# Nanobody design against a thioredoxin-like fold protein from Parcubacteria

The binder covered a mostly greasy patch of the target, where one helix met several neighbouring loops. The target was a thioredoxin-like fold domain-containing protein from the Parcubacteria group, and the binder was a nanobody. Structures and binding effects alike came from a structure prediction model: they are reasonable guesses, not measurements.

Target sequence: MEEKTSRKINVILVASKGCHNCAEVKEILKEISPDFPELDVKETEVTTPEGRELVLKYGILSSPGVIINDELFSMGGATKNELVKKFEELKKSNSQ

Starting binder sequence: EVQLVESGGGLVQAGGSLRLSCVASGITIDDLALAWYRQPPGNERDWVATILGDITKYADSVKGRFTVSRDNAKNTLYLQMNSLEPEDTATYYCWDMFNGIWGQGTLVTVSS

The two are predicted to dock like this:
């Protein structure tokens, strides 16, 4: 059951160096990750080719950009409650 | 060498207006994601506004009062600041997101 993780929740954090809100979202994701083993979190900097491509593709005009399952979830920050609510929704969808 | 140089800061009374400029050299701004940030005294740098192509986005605290724009022929980014409040007092920086380059800042002081 747990070994079949093909239904991961893919999270990309598109971040800037020295960004306070980026650090906050990163800490939230770290704090809640034990409750959501489905999470696959990747961090990319806006100054990299990959980060620039994501900024252009998703219109990420404020750091951080939070991309969940190839859809822009938020930019400029996210609260713990917002993230938990979204992951709970996706967790229920994956189990059905 | 790529440089961003801000200007236009100064002392203004609450309710007043200022226009900030950020002149780029060593790079053309046409395809860049350019932003304004501000750092109030003793505080973190806060995002203000970004322009990428024709798309603009603003922090909620400045929406409706500030307008970001650019003049590609002059290689210059602008921030028009209207209805200024004492809480807008900060050093304002322009930022080139894709190259990670900051200007040196211009001080805006809004007196009550």
């Amino acid at each position: 059951m747990e070994e079949k993780t093909s239904r991961k929740i893919n999270v990309i954090l598109v971040a800037s160096k020295g960004c306070h809100n980026c650090a906050e979202v990163k800490e939230i994701l770290k704090e809640i990750s034990p409750d959501f083993p489905e999470l696959d979190v990747k961090e990319t900097e806006v100054t990299t080719p990959e980060g620039r491509e994501l900024v252009l593709k998703y219109g990420i005009l404020s750091s951080p950009g939070v991309i969940i399952n190839d859809e822009l979830f938020s930019m400029g920050g996210a609260t713990k409650n917002e993230l938990v609510k979204k992951f709970e929704e996706l967790k229920k969808s994956n189990s059905q | 060498e790529v440089q961003l140089v801000e200007s236009g800061g100064g002392l203004v009374q609450a309710g007043g207006s200022l226009r900030l400029s950020c002149v780029a050299s060593g790079i053309t701004i046409d395809d860049l994601a350019l932003a304004w940030y501000r750092q109030p005294p003793g505080n973190e740098r806060d995002w203000v506004a970004t322009i990428l192509g024709d798309i603009t986005k603003y922090a909620d605290s400045v929406k409706g009062r500030f307008t970001v724009s650019r003049d590609n022929a002059k290689n210059t980014l602008y921030l028009q600041m209207n209805s200024l409040e004492p809480e807008d007092t900060a050093t304002y920086y322009c930022w080139d997101m894709f190259n990670g380059i900051w200007g040196q800042g211009t001080l805006v002081t809004v007196s009550s």

Residues were numbered sequentially along each chain, not by an antibody scheme. In the starting model, the binder's CDR2 lay mainly against the target's Leu61, a loop residue. Its CDR3 reached Ser16 and Val46 in other loops, and Arg52, Val55 and Leu56 on the helix. Each mutant below was compared with the baseline, the best design so far.

## 1. Leu52Ile

Leu52, in the binder's CDR2, packed against the target's Leu56 and Leu61. The Leu52Ile variant, modelled in complex with the target, was seemingly a much weaker binder, and the baseline stayed. The model gave no trustworthy placement, so any new contacts were unknown. Both side chains are greasy, so the likelier problem was isoleucine's different shape.

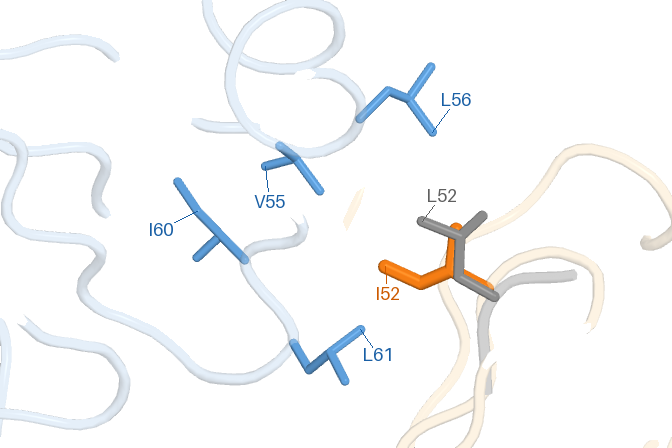
Close-up of Leu52Ile, with the old side chain in gray, the new one in orange and the target's Val55, Leu56, Ile60 and Leu61 in blue. Dashes in these pictures mark polar contacts in a single prediction; the discussion ignores those that don't recur across predictions.

## 2. Trp95Asp

Trp95, in CDR3, lay against the target's Ser16 and Val46. With Trp95Asp evaluated, this binder was predicted to bind far more weakly than the baseline, which was kept. The complex could not be placed reliably. The substitution probably cost a broad aromatic surface and put a charge beside greasy Val46.

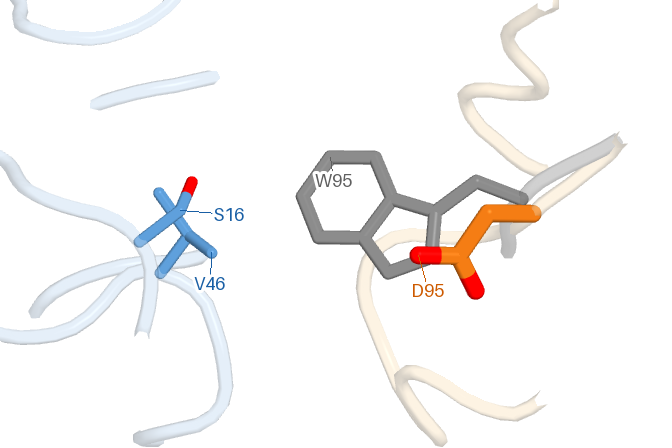
Close-up of Trp95Asp, laid onto the earlier design's pose, with the target's Ser16 and Val46.

## 3. Leu52His

This mutant returned to Leu52 and its packing against the target's Leu56 and Leu61. Per the model, Leu52His probably lowered affinity for the target by a wide margin, so the baseline did not change. No dependable interface was predicted. Histidine is more polar than leucine, which probably suited these two leucines poorly.

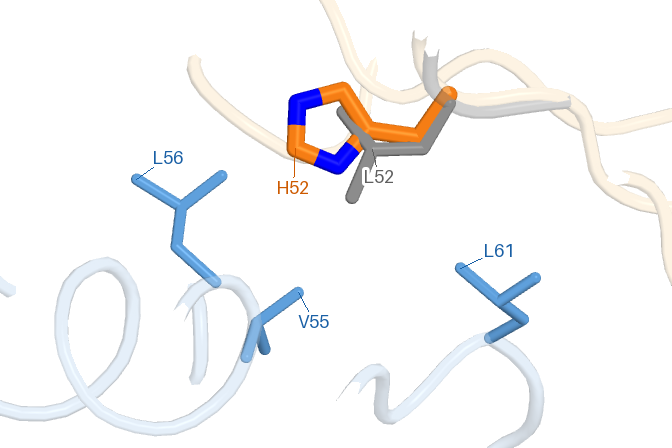
Close-up of Leu52His, laid onto the earlier design's pose, with the target's Val55, Leu56 and Leu61.

## 4. Phe98Asp

Phe98, in CDR3, packed against the target's Arg52, Val55 and Leu56. In the prediction, Phe98Asp probably impaired binding severely, and the baseline was retained. The model did not settle on a position for the binder. Aspartate might have suited Arg52 by charge, but it probably could not replace the greasy contact with Val55 and Leu56.

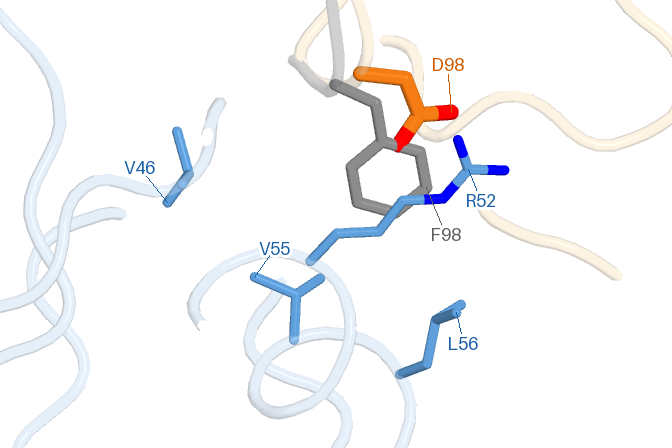
Close-up of Phe98Asp, laid onto the earlier design's pose, with the target's Val46, Arg52, Val55 and Leu56.

## 5. Thr50Asp

Thr50, in CDR2, packed against the target's Leu61, and its side chain hydrogen-bonded to that residue's backbone. Provided Thr50Asp was present, the binder's hold on the target was expected to loosen greatly; the baseline stood. The predicted pose was too uncertain to read contacts from. A negative charge against leucine was the probable cost.

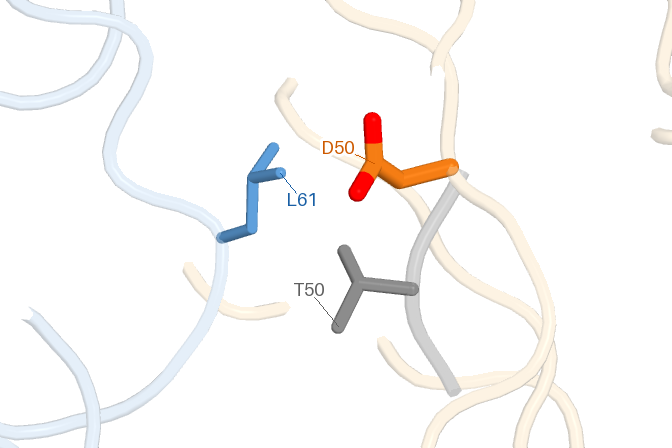
Close-up of Thr50Asp with the target's Leu61.

## 6. Phe98Tyr

Phe98 still packed against the target's Arg52, Val55 and Leu56 in the baseline. The Phe98Tyr variant was predicted to lose a great deal of affinity for the target, and was not carried forward. Again the placement was unreliable. Tyrosine kept the aromatic ring, so the added polar hydroxyl was the likely trouble in a largely greasy setting.

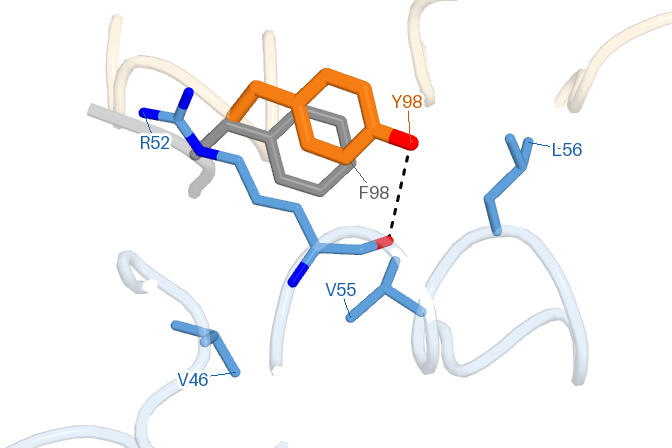
Close-up of Phe98Tyr with the target's Val46, Arg52, Val55 and Leu56.

## 7. Thr50Arg

Thr50 was substituted again, with its packing and side-chain hydrogen bond to the target's Leu61 at stake. The Thr50Arg variant, modelled in complex with the target, was seemingly a far weaker binder, leaving the baseline in place. No firm pose emerged. Arginine is much larger than threonine and charged, both probably unwelcome against Leu61.

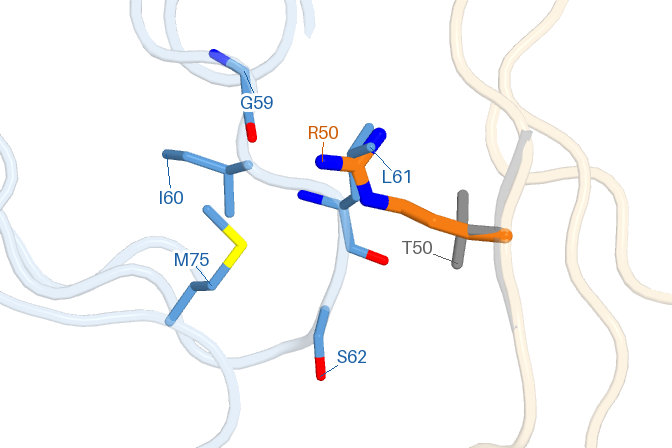
Close-up of Thr50Arg, laid onto the earlier design's pose, with the target's Gly59, Ile60, Leu61, Ser62 and Met75.

## 8. Thr50Tyr

Here an uncharged aromatic side chain took the place of Thr50, the residue bonded to and packed on the target's Leu61. With Thr50Tyr evaluated, this binder was predicted to bind much more weakly than the baseline, which remained. The model could not place it with confidence. Tyrosine's bulk was the probable reason.

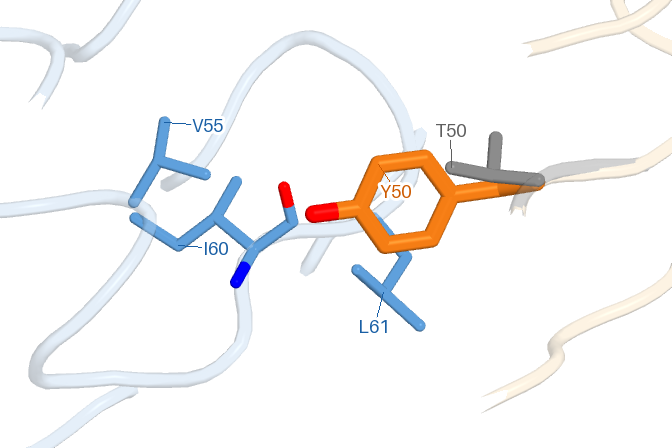
Close-up of Thr50Tyr, laid onto the earlier design's pose, with the target's Val55, Ile60 and Leu61.

## 9. Gly100Thr

Gly100, in CDR3, made only slight contact with the target's Thr47. Per the model, Gly100Thr probably lowered affinity for the target by a large amount, and the baseline was unchanged. The pose was not credible enough to show new contacts. So slight an original contact did not explain so large a loss.

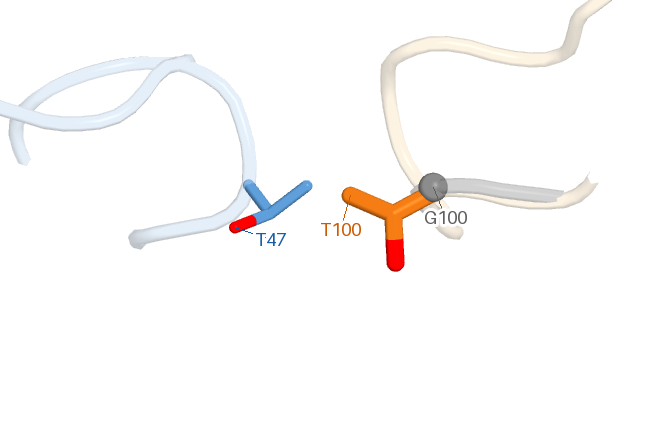
Close-up of Gly100Thr, laid onto the earlier design's pose, with the target's Thr47.

## 10. Ile55Ala

Ile55, in CDR2, packed against the target's Leu61. In the prediction, Ile55Ala probably improved binding, and this mutant became the baseline. Ala55 only grazed Leu61, so the contacts themselves did not account for the gain. The smaller side chain may have eased crowding around that leucine.

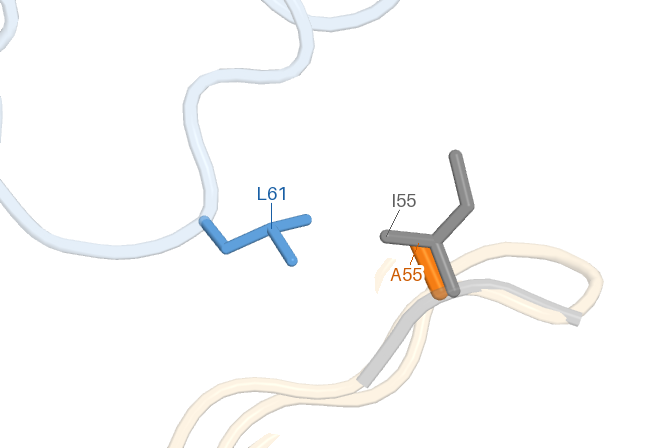
Close-up of Ile55Ala with the target's Leu61.

## 11. Thr50Asn

In the new baseline, Thr50 still packed against the target's Leu61 and hydrogen-bonded to its backbone. Provided Thr50Asn was present, the binder's hold on the target was expected to loosen greatly, so Thr50 was kept. No reliable interface was predicted. Asparagine is also polar and only modestly larger, and the contacts left the size of the loss unexplained.

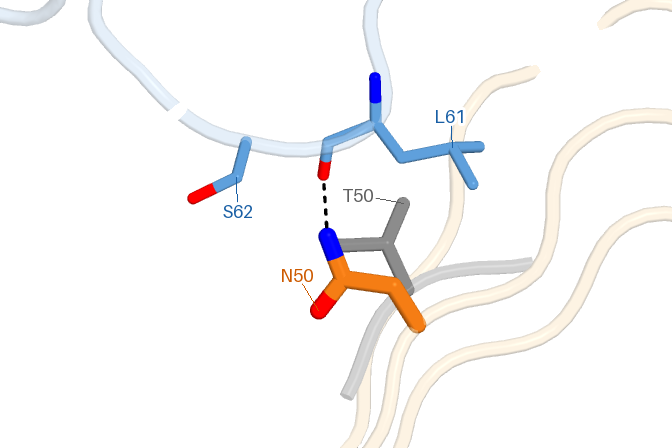
Close-up of Thr50Asn with the target's Leu61 and Ser62.

## 12. Thr56Ala/Lys57Leu/Phe98Leu/Gly100Thr

Four substitutions came together. In CDR2, Thr56 grazed the target's Leu61, while Lys57 packed against Leu61 and Met75. In CDR3, Phe98 covered Arg52, Val55 and Leu56, and Gly100 brushed Thr47. The combined variant was predicted to lose much of its affinity for the target, and the baseline stayed. Its placement was unresolved. Losing the aromatic ring at position 98 may have contributed, but the four effects could not be separated.

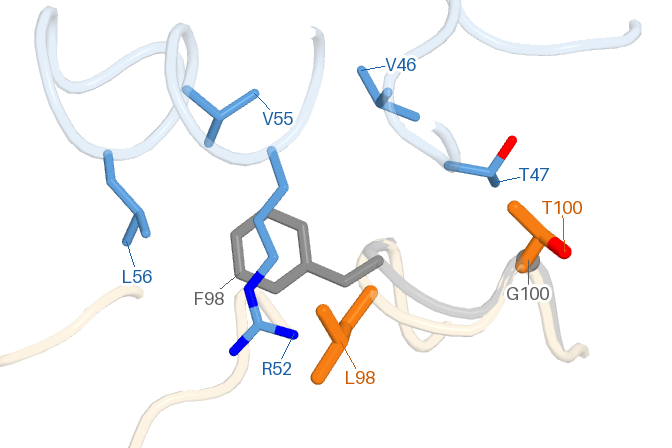
Close-up of Phe98Leu and Gly100Thr, laid onto the earlier design's pose, with the target's Val46, Thr47, Arg52, Val55 and Leu56.

## 13. Ala33Leu/Gly53Arg/Lys57Asp/Gly100Asp

This mutant also combined four substitutions. Ala33 in CDR1 and Gly53 in CDR2 had no steady contact with the target; Lys57 packed against Leu61 and Met75, and Gly100 brushed Thr47. The combined variant, modelled in complex with the target, was seemingly a stronger binder and became the baseline.

The binder shifted on the target. Leu33 packed against Val55, Arg53 grazed Leu56, Asp57 kept Leu61 but not Met75, and Asp100 formed a salt bridge with Lys17. Leu52 exchanged Leu56 for Val55 and Gly59, and Ala55 now packed on Leu61. Trp47 lost its contact with Ser62, and Thr50 lost its hydrogen bond. The new charge pairing with Lys17 probably helped, though no single substitution could be credited.

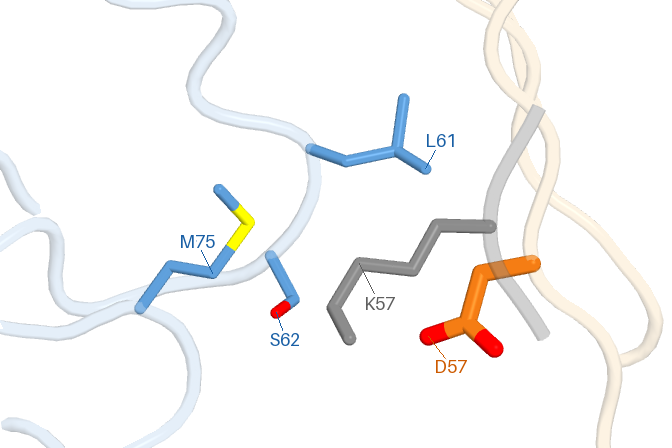
Close-up of Lys57Asp with the target's Leu61, Ser62 and Met75.

## 14. Leu32Gln

Leu32, in CDR1, lightly touched the target's Arg52. With Leu32Gln evaluated, this binder was predicted to bind far more weakly than the baseline, and Leu32 was kept. The model offered no secure pose. Glutamine is more polar than leucine, but the light contact with Arg52 hardly explained so large a loss.

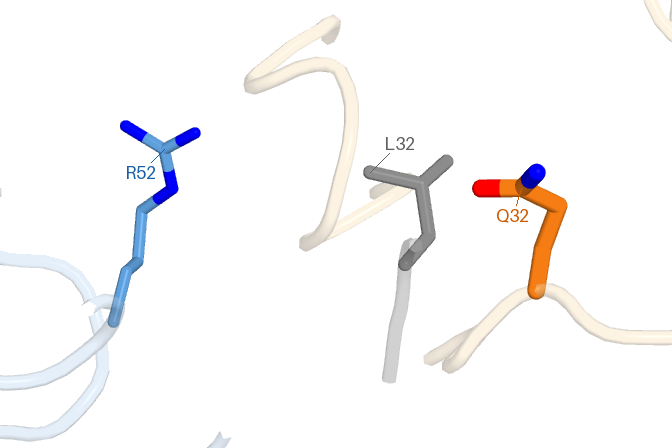
Close-up of Leu32Gln with the target's Arg52.

## 15. Asp31Glu/Leu32Trp/Phe98His/Asp100Arg

In CDR1, Asp31 grazed the target's Arg52 and Leu56, and Leu32 grazed Arg52. In CDR3, Phe98 now packed against Val46 as well as Arg52, Val55 and Leu56, while Asp100 held its salt bridge with Lys17. Per the model, the four substitutions together probably lowered affinity for the target greatly, and the baseline was retained. The new contacts could not be determined. Arg100 would have brought positive charge towards positive Lys17, a plausible part of the loss, but the effects were not isolated.

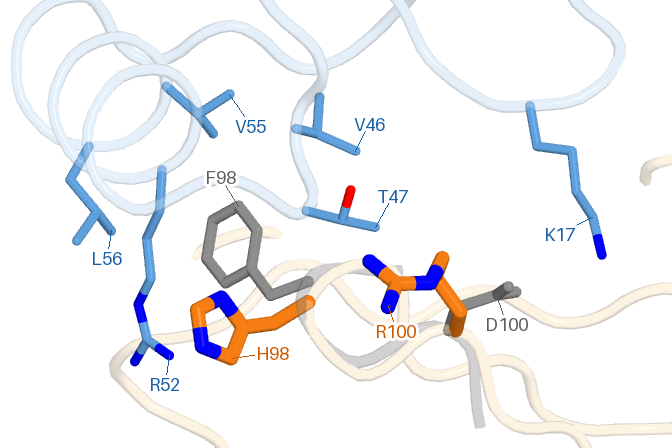
Close-up of Phe98His and Asp100Arg, laid onto the earlier design's pose, with the target's Lys17, Val46, Thr47, Arg52, Val55 and Leu56.

## 16. Thr50Asn

Thr50Asn was modelled again, now in the shifted pose, where Thr50 packed against the target's Leu61 without a hydrogen bond. In the prediction, Thr50Asn probably improved binding, and it was carried into the baseline. Asn50 kept the packing, and its side chain hydrogen-bonded to the backbone of Leu61. Leu33 also gained packing on Leu61. The restored hydrogen bond was the likely benefit.

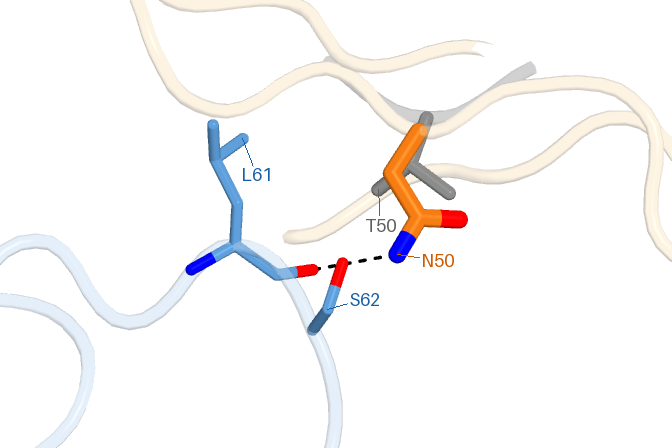
Close-up of Thr50Asn with the target's Leu61 and Ser62.

## 17. Arg53Trp

In the baseline, the side chain of Arg53 hydrogen-bonded to the backbone of the target's Leu56. Provided Arg53Trp was present, the binder's hold on the target was expected to loosen greatly, and Arg53 stayed. Trp53 made no steady contact with the target, and Leu52 lost its packing on Val55. The missing hydrogen bond was a probable cause.

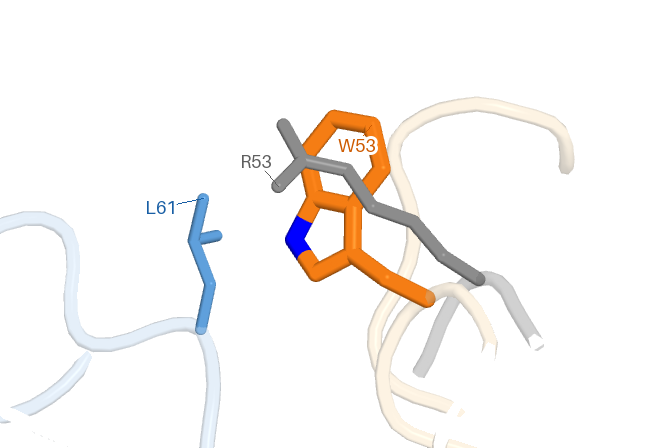
Close-up of Arg53Trp, with the old binder laid onto the new pose, and the target's Leu61.

## The best design

The overall best was the Thr50Asn mutant of section 16. It carried Ala33Leu, Thr50Asn, Gly53Arg, Ile55Ala, Lys57Asp and Gly100Asp, and was predicted to bind far more strongly than the starting design.

Final binder sequence: EVQLVESGGGLVQAGGSLRLSCVASGITIDDLLLAWYRQPPGNERDWVANILRDATDYADSVKGRFTVSRDNAKNTLYLQMNSLEPEDTATYYCWDMFNDIWGQGTLVTVSS

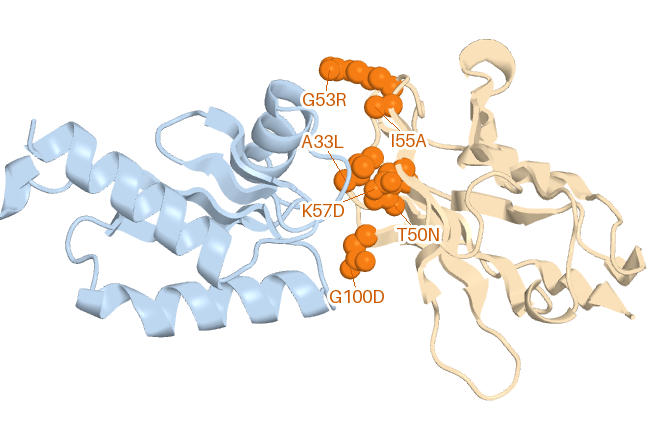
The whole final complex, with the target in pale blue, the binder in pale orange and the side chains that differ from the start as orange spheres.

## What this target wants from a binder

The predictions favored a greasy core with polar contacts around it. Phe98 covered the target's Val46, Arg52, Val55 and Leu56. Aspartate and tyrosine each fared far worse there, and leucine and histidine appeared only in losing combinations. At position 52, leucine was favored over isoleucine and histidine, so shape seemed to matter as well as greasiness. Trp95 was favored over aspartate, and Leu32 over glutamine.

Position 50 called for a compact polar residue that could bond to the backbone of the target's Leu61. Aspartate, arginine and tyrosine all lost in the original pose. Asparagine lost before the binder shifted and gained afterwards, so a substitution's value depended on the surrounding design. Nearby, alanine was favored over isoleucine at position 55.

Arg53 was favored over tryptophan, probably for its hydrogen bond to the backbone of Leu56. Asp100 matched the charge of the target's Lys17, and Asp57 packed against Leu61 and hydrogen-bonded to Ser62. Leu33 added packing on Leu61. These four residues arrived together, however, so their separate contributions to that gain remained unknown.

The predictions advise against placing charge or extra polarity in the greasy core, bulk at position 50, or positive charge facing Lys17. The last caution is the weakest, since it rests on charge and one combined mutant.